Engineer: What is the target?

Analyst: A VapC family toxin from a type II toxin-antitoxin system in Acidobacteriaceae, possibly just one domain of it.

Engineer: The target sequence is MKLLFDSHVILWTVYEPERLSPLVTELVTDEANELYVSLATVWELGNKAVVHRLPLAGSSVERMIERIEQLGVIFLPITRSEILASINLPHHHADPFDRVLIAQAQAHQLHLLTKDAHIARYDVPILWQ

The starting minibinder is LPGMSAAEYRRAERLAEEAAEVKRRGYKVVRRAVRGRRRGDEGALAEARAEIRRIIRRALEENPELEEPLYDFREDLLAEEGLRRLLDYLSR

Predicted structure:
């Protein structure tokens, strides 16, 4: 399967894997699955770490990115068409970073790993349980 | 970028992308080993080490310029307890 992490799930996978559901733990450790992290998520988390001084294991954004890379993820760049698609999404969800993830999941046929049930209002496959 | 021609820049980008692909293949083997250890496969660490070594060897045979961009990846995983420590971290 092609799996796209949201920001909470990637942080749990890297720093607090015990918070993952049994299903998500199995999906992430299965080498047959392709794992994706959006550069929108990297930017979101980098900004939160700088602005809010989030406690990160290893104490840097560079260490966080290294831990994400060690999962064997594909870092997904953001295209102009994906930005425009995110802007044009129905107004069920306001978070601009989540809207980019929804648009990218649709464009690349990805399953979104998220605990946020509000995303279910969009035409995107969601996995948590 | 300062001090670099367009051709030099494109070559550096292609090499970095090639190295990233090799590292991603290695980390897929790590994920398989995590799963194997959770299922009681006592050989998972040794099998992962051997396969990662083969991946790196083949990559360097095909493109010796990968030596520098893969140096830390190889040393971090294949030196002594590097792979064991990563497996322990990901399995917690």
């Amino acid at each position: 399967m092609k799996l796209l992490f949201d920001s909470h799930v990637i942080l749990w996978t890297v720093y607090e894997p015990e918070r993952l559901s049994p299903l998500v733990t199995e999906l992430v450790t299965d080498e047959a699955n392709e794992l994706y992290v959006s550069l929108a998520t990297v930017w979101e988390l980098g900004n939160k770490a700088v602005v809010h001084r989030l406690p990160l294991a290893g104490s840097s954004v560079e260490r966080m990115i290294e831990r994400i890379e060690q999962l064997g993820v594909i870092f997904l760049p953001i295209t102009r068409s994906e930005i425009l698609a995110s802007i044009n999404l129905p107004h069920h969800h306001a978070d601009p970073f989540d809207r980019v993830l929804i648009a990218q999941a649709q464009a690349h046929q990805l399953h979104l790993l998220t605990k946020d049930a509000h995303i279910a209002r969009y035409d995107v496959p969601i996995l948590w349980q | 970028l300062p001090g670099m021609s367009a051709a030099e820049y494109r070559r550096a980008e292609r090499l970095a992308e090639e190295a990233a692909e090799v590292k991603r293949r290695g980390y897929k083997v790590v994920r398989r080993a995590v799963r194997g250890r959770r299922r009681g496969d006592e050989g998972a660490l040794a099998e992962a080490r051997a396969e990662i070594r083969r991946i790196i060897r083949r990559a360097l045979e095909e493109n010796p310029e990968l030596e520098e961009p893969l140096y830390d990846f190889r040393e971090d995983l294949l030196a002594e307890e590097g792979l064991r420590r990563l497996l322990d971290y990901l399995s917690r």

Where do they meet?

Analyst: Binder helix 1 crosses the target's acidic Glu26, Asp30 and Glu31 and its stretch from Glu69 to Gly72. The binder's far end reaches target Val14 and Tyr15. All structures and outcomes here are computed predictions, unverified by measurement.

Engineer: Take K23E, R38V and R39Q. Binder Lys23 and Arg39 form salt bridges with target Glu69 and Glu26, while Arg38 grazes target Thr25 and Thr29.

Analyst: That variant ranks far worse than the start, which remains the parent. It has no reliable docked position. Removing positive charge opposite an acidic surface may be responsible.

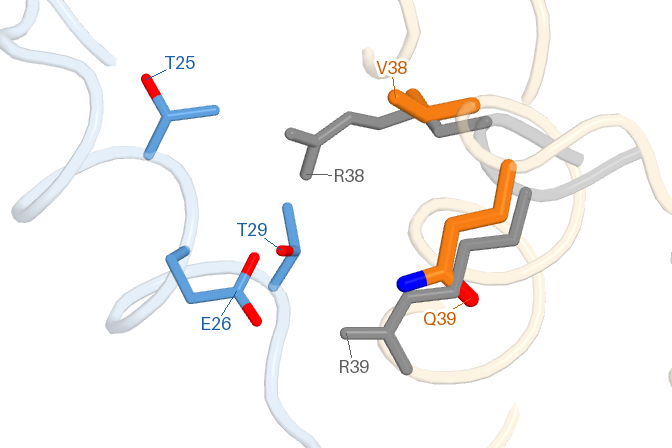
R38V and R39Q near target Thr25, Glu26 and Thr29, with old side chains gray, new ones orange and target residues blue. The close-ups each come from a single predicted structure, whose polar contacts are dashed; the text follows the consensus of the predictions, so the two can differ.

Engineer: What about Y27W, R32Y, R35P and R39L? Tyr27 rests on target Glu69, Gln70 and Gly72, Arg32 meets target Glu31, and Arg35 and Arg39 pair with target Glu26, Arg35 also with Asp30.

Analyst: It is predicted to bind far more weakly, with no clear placement. Besides the lost charges, proline probably disrupts helix 1.

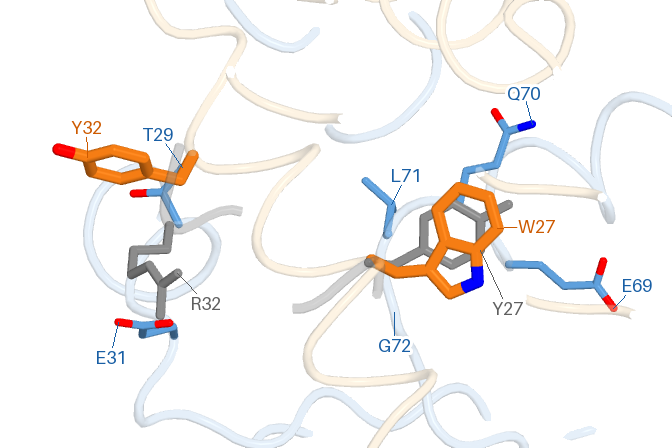
Y27W and R32Y with target Glu31, Glu69, Gln70 and Gly72.

Engineer: And R24Q, R31W and R92S? Arg24 lies against target Gly72 and Ile74. Arg31 hydrogen-bonds to the target backbone at Val28, Asn33 and Leu71, as Arg92 does at Val14 and Tyr15.

Analyst: Far worse in rank, and its docking is uncertain. Tryptophan likely cannot reproduce arginine's reach to several backbone carbonyls.

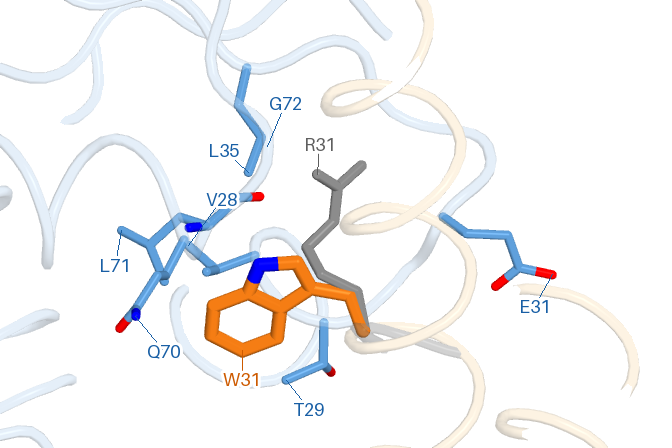
R31W, overlaid on the parent's pose, among target Val28, Thr29, Leu35 and Leu71.

Engineer: Next come K23E, K28R and Y89R. Lys23 pairs with target Glu69, Lys28 skims target Glu31, and Tyr89 bonds to the target's Val14 backbone and leans on its Arg67.

Analyst: This variant is predicted to bind far more tightly and becomes the parent. Glu23 makes no lasting contact, and Arg28 brushes target Glu31, Asn33 and Glu34. Arg89 keeps the tyrosine's contacts and adds a hydrogen bond to target Gln70, despite the like charge of Arg67.

Binder Val34 and Leu90 now touch target Thr29 and Leu71. Binder Asp76 no longer sits near target Glu66, and Arg92 loses its Val14 bond. The added bond and packing may explain the gain, though no swap can be credited alone. The Lys23 salt bridge is evidently dispensable here.

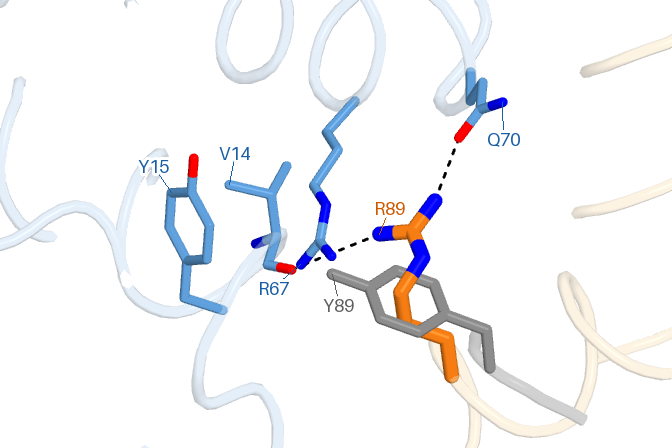
Y89R with target Val14, Tyr15, Arg67 and Gln70.

Engineer: From that parent, how do R32H, V34Y and R39H fare? Arg32 and Arg39 form salt bridges with target Glu31 and Glu26, and Val34 touches target Thr29.

Analyst: They are computed to be highly unfavorable, leaving the pose unresolved. Histidine is shorter and mostly neutral, so probably a poor partner for those glutamates.

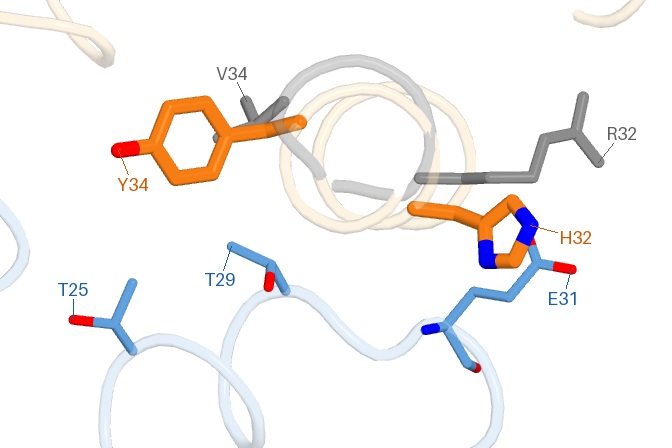
V34Y and R32H, overlaid on the parent's pose, beside target Thr25, Thr29 and Glu31.

Engineer: Consider Y27F, R32A and G82A. Tyr27 covers target Glu69, Gln70 and Gly72, Arg32 pairs with target Glu31, and Gly82 has no stable contact.

Analyst: The variant ranks far worse and finds no convincing position. Losing the salt bridge is a plausible cause, but the other swaps cannot be cleared.

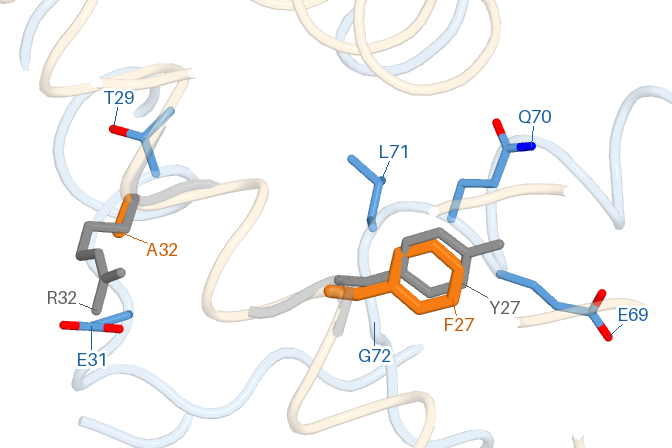
Y27F and R32A near target Glu31, Glu69, Gln70 and Gly72.

Engineer: What of R24L, R32G and R38K, where the arginines meet target Gly72, Glu31 and Thr25 respectively?

Analyst: Predicted binding is far weaker, with no dependable pose. Glycine removes a charge and may also loosen the helix.

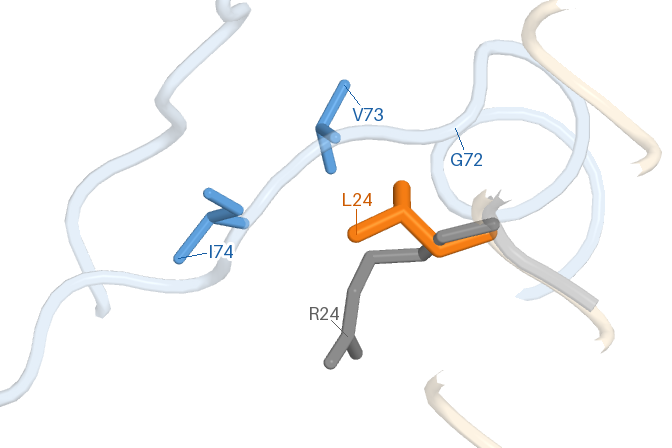
R24L, overlaid on the parent's pose, beside target Gly72, Val73 and Ile74.

Engineer: Then R24N, R35Q and R39K? Arg24 touches target Gly72, Arg35 bridges target Glu26 and Asp30, and Arg39 shares Glu26.

Analyst: These are computed to be strongly unfavorable, and the docking is unclear. Neutral glutamine cannot form salt bridges, and lysine may not compensate.

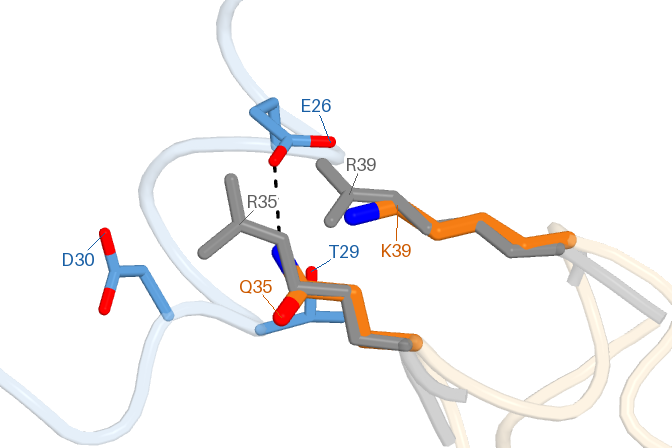
R35Q and R39K facing target Glu26, Thr29 and Asp30.

Engineer: Now R28Q, R32K and R35K. Arg28 brushes target Glu31, Asn33 and Glu34, Arg32 pairs with Glu31, and Arg35 with Glu26 and Asp30.

Analyst: This ranks far worse, without a trustworthy pose. Both lysines keep their charge, so arginine's broad, forked tip may matter, although the charge lost at 28 clouds that inference.

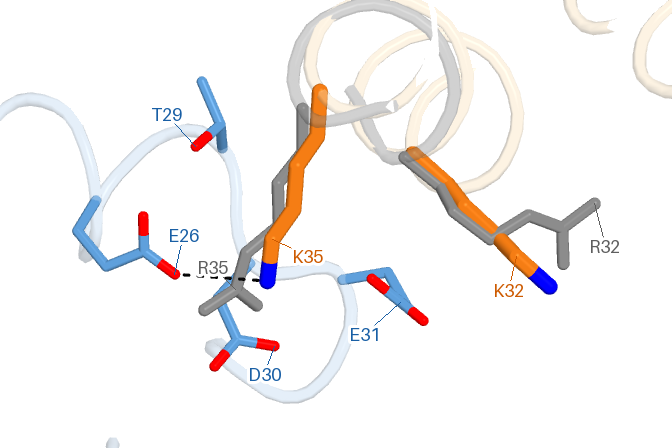
R35K and R32K opposite target Glu26, Asp30 and Glu31.

Engineer: How about R31Y, R89Q and L90I? Arg31 bonds to the target backbone, Arg89 to target Val14 and Gln70, and Leu90 rests on target Leu71.

Analyst: The prediction is far weaker binding and no settled placement. Hydrogen bonds from both helices are probably disturbed together.

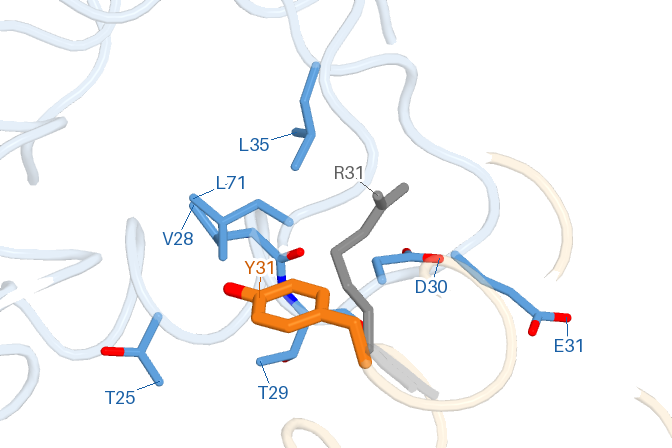
R31Y, overlaid on the parent's pose, among target Val28, Thr29, Leu35 and Leu71.

Engineer: And A7E, G26A and L45E? None of those binder residues steadily touches the target.

Analyst: The variant ranks better and becomes the parent. The new residues also lack steady contact, so the interface offers no explanation. Alanine in place of glycine might stabilize helix 1.

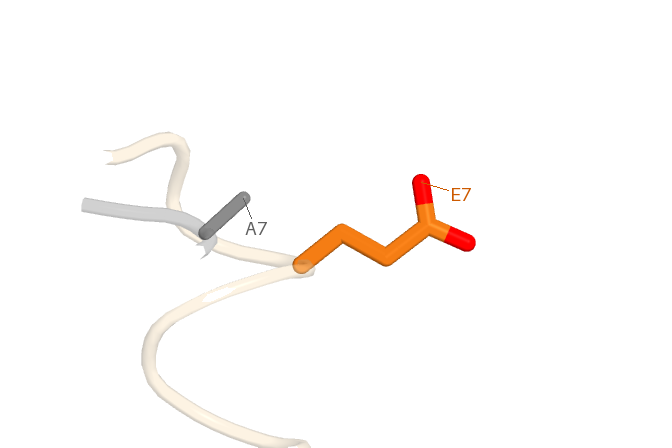
A7E, with no target residue close enough to draw.

Engineer: Next, R24T, R31M and R92H. Arg24 touches target Gly72, and Arg31 now bonds to the target backbone at Asp30, Asn33 and Leu71. Arg92 engages target Tyr15, Pro17 and Glu18.

Analyst: They are computed to be very unfavorable, with no reliable docking. Methionine could mimic Arg31's packing on target Thr29 and Leu35, but cannot donate its hydrogen bonds.

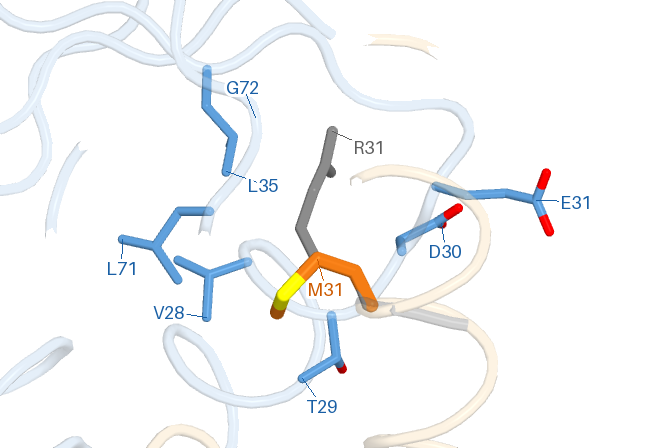
R31M, overlaid on the parent's pose, near target Thr29, Asp30, Leu35 and Leu71.

Engineer: What about R31F, R32T, R35E and R39L? Those arginines hold the target backbone and its Glu26, Asp30 and Glu31.

Analyst: It is predicted to bind far more weakly, and its position is undetermined. Glutamate at 35 would face the target's acids, likely turning attraction into repulsion.

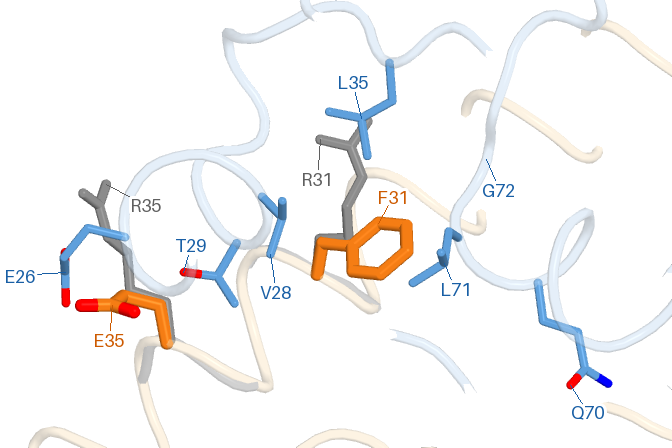
R31F and R35E, overlaid on the parent's pose, near target Glu26, Thr29, Leu35 and Leu71.

Engineer: Take R28Y, R39Q, L86Q and R89L. Arg28 grazes target Glu31 and Glu34, Arg39 pairs with Glu26, Leu86 lies on Gln70, and Arg89 bonds to Val14 and Gln70.

Analyst: That ranks far worse, with no credible pose. Leucine at 89 lacks the hydrogen-bond donor that both tyrosine and arginine offer, which may contribute.

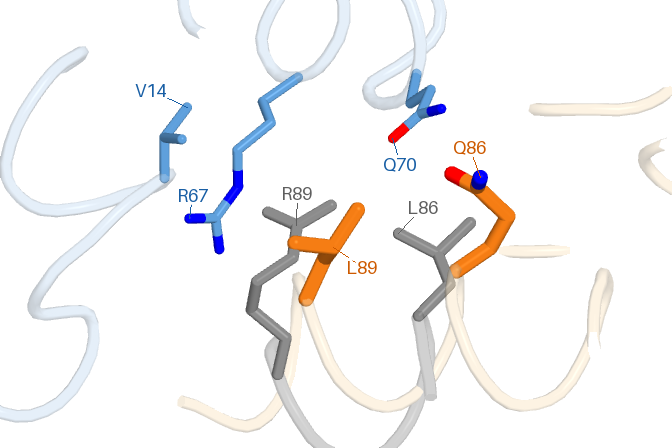
R89L and L86Q with target Val14, Arg67 and Gln70.

Engineer: And R31Y, V34I, R89K and R92I? The arginines all bond to the target backbone, and Val34 sits on target Thr29.

Analyst: Binding is predicted to be far weaker, and the placement is doubtful. Tyrosine and lysine can donate hydrogen bonds, but perhaps with unsuitable geometry, while isoleucine's side chain cannot.

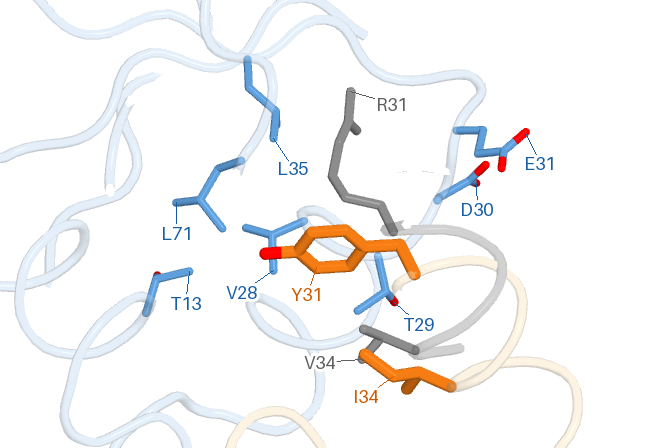
R31Y and V34I near target Val28, Thr29, Leu35 and Leu71.

Engineer: Consider A6P, Y9R, Y71R and L87I, at binder positions without stable target contact.

Analyst: They are computed to be favorable and are carried into the parent. The replacements make no lasting contact either, so any benefit is presumably indirect, through the binder's fold or overall charge.

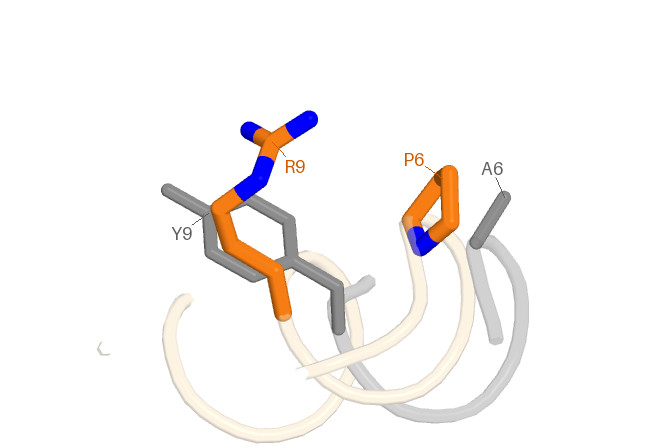
A6P and Y9R, with no target residue near enough to show.

Engineer: What of R38F, R39F and R89V? Arg38 touches target Thr25, Arg39 pairs with Glu26, and Arg89 bonds to Val14 and Gln70.

Analyst: The variant ranks far worse and has no clear docked position. Hydrophobic side chains probably suit these polar partners poorly.

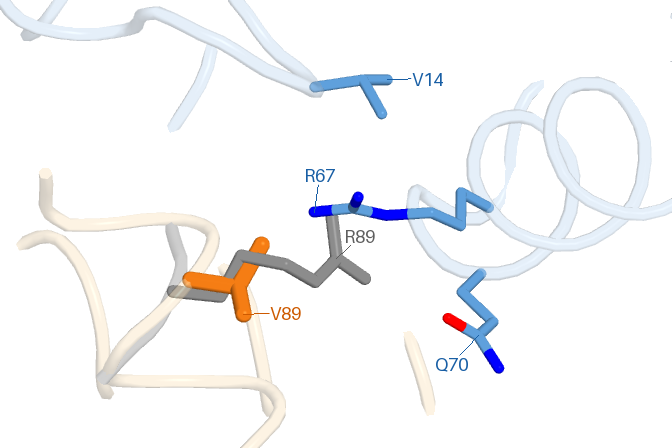
R89V beside target Val14, Arg67 and Gln70.

Engineer: Which design is best overall?

Analyst: The one combining K23E, K28R and Y89R with A7E, G26A, L45E, A6P, Y9R, Y71R and L87I. It ranks far better than the start, and its predicted interface is confident.

Its sequence is LPGMSPEERRRAERLAEEAAEVERRAYRVVRRAVRGRRRGDEGAEAEARAEIRRIIRRALEENPELEEPLRDFREDLLAEEGLRRLIDRLSR

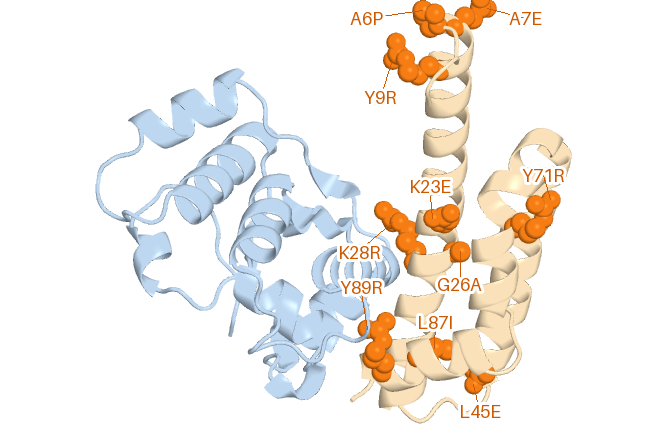
The final complex, target pale blue and binder pale orange, with side chains that differ from the start as orange spheres.

Engineer: So what does this target want?

Analyst: The predictions favor an arginine-rich helix, with binder Arg32, Arg35 and Arg39 pairing with target Glu31, Asp30 and Glu26. Binder Arg31 and Arg28 donate hydrogen bonds to the target backbone, as do Arg89 and Arg92 at Val14 and Tyr15. Packing comes from the binder's aromatic Tyr27, hydrophobic Val34, Leu86 and Leu90, and long Arg24 and Arg38.

They disfavor trading the bonding arginines for hydrophobic, shorter or acidic residues, even lysine, and putting proline or glycine in the contact stretch of helix 1. Positions away from the interface appear more forgiving. Because swaps always came in groups, each position's individual importance remains an inference.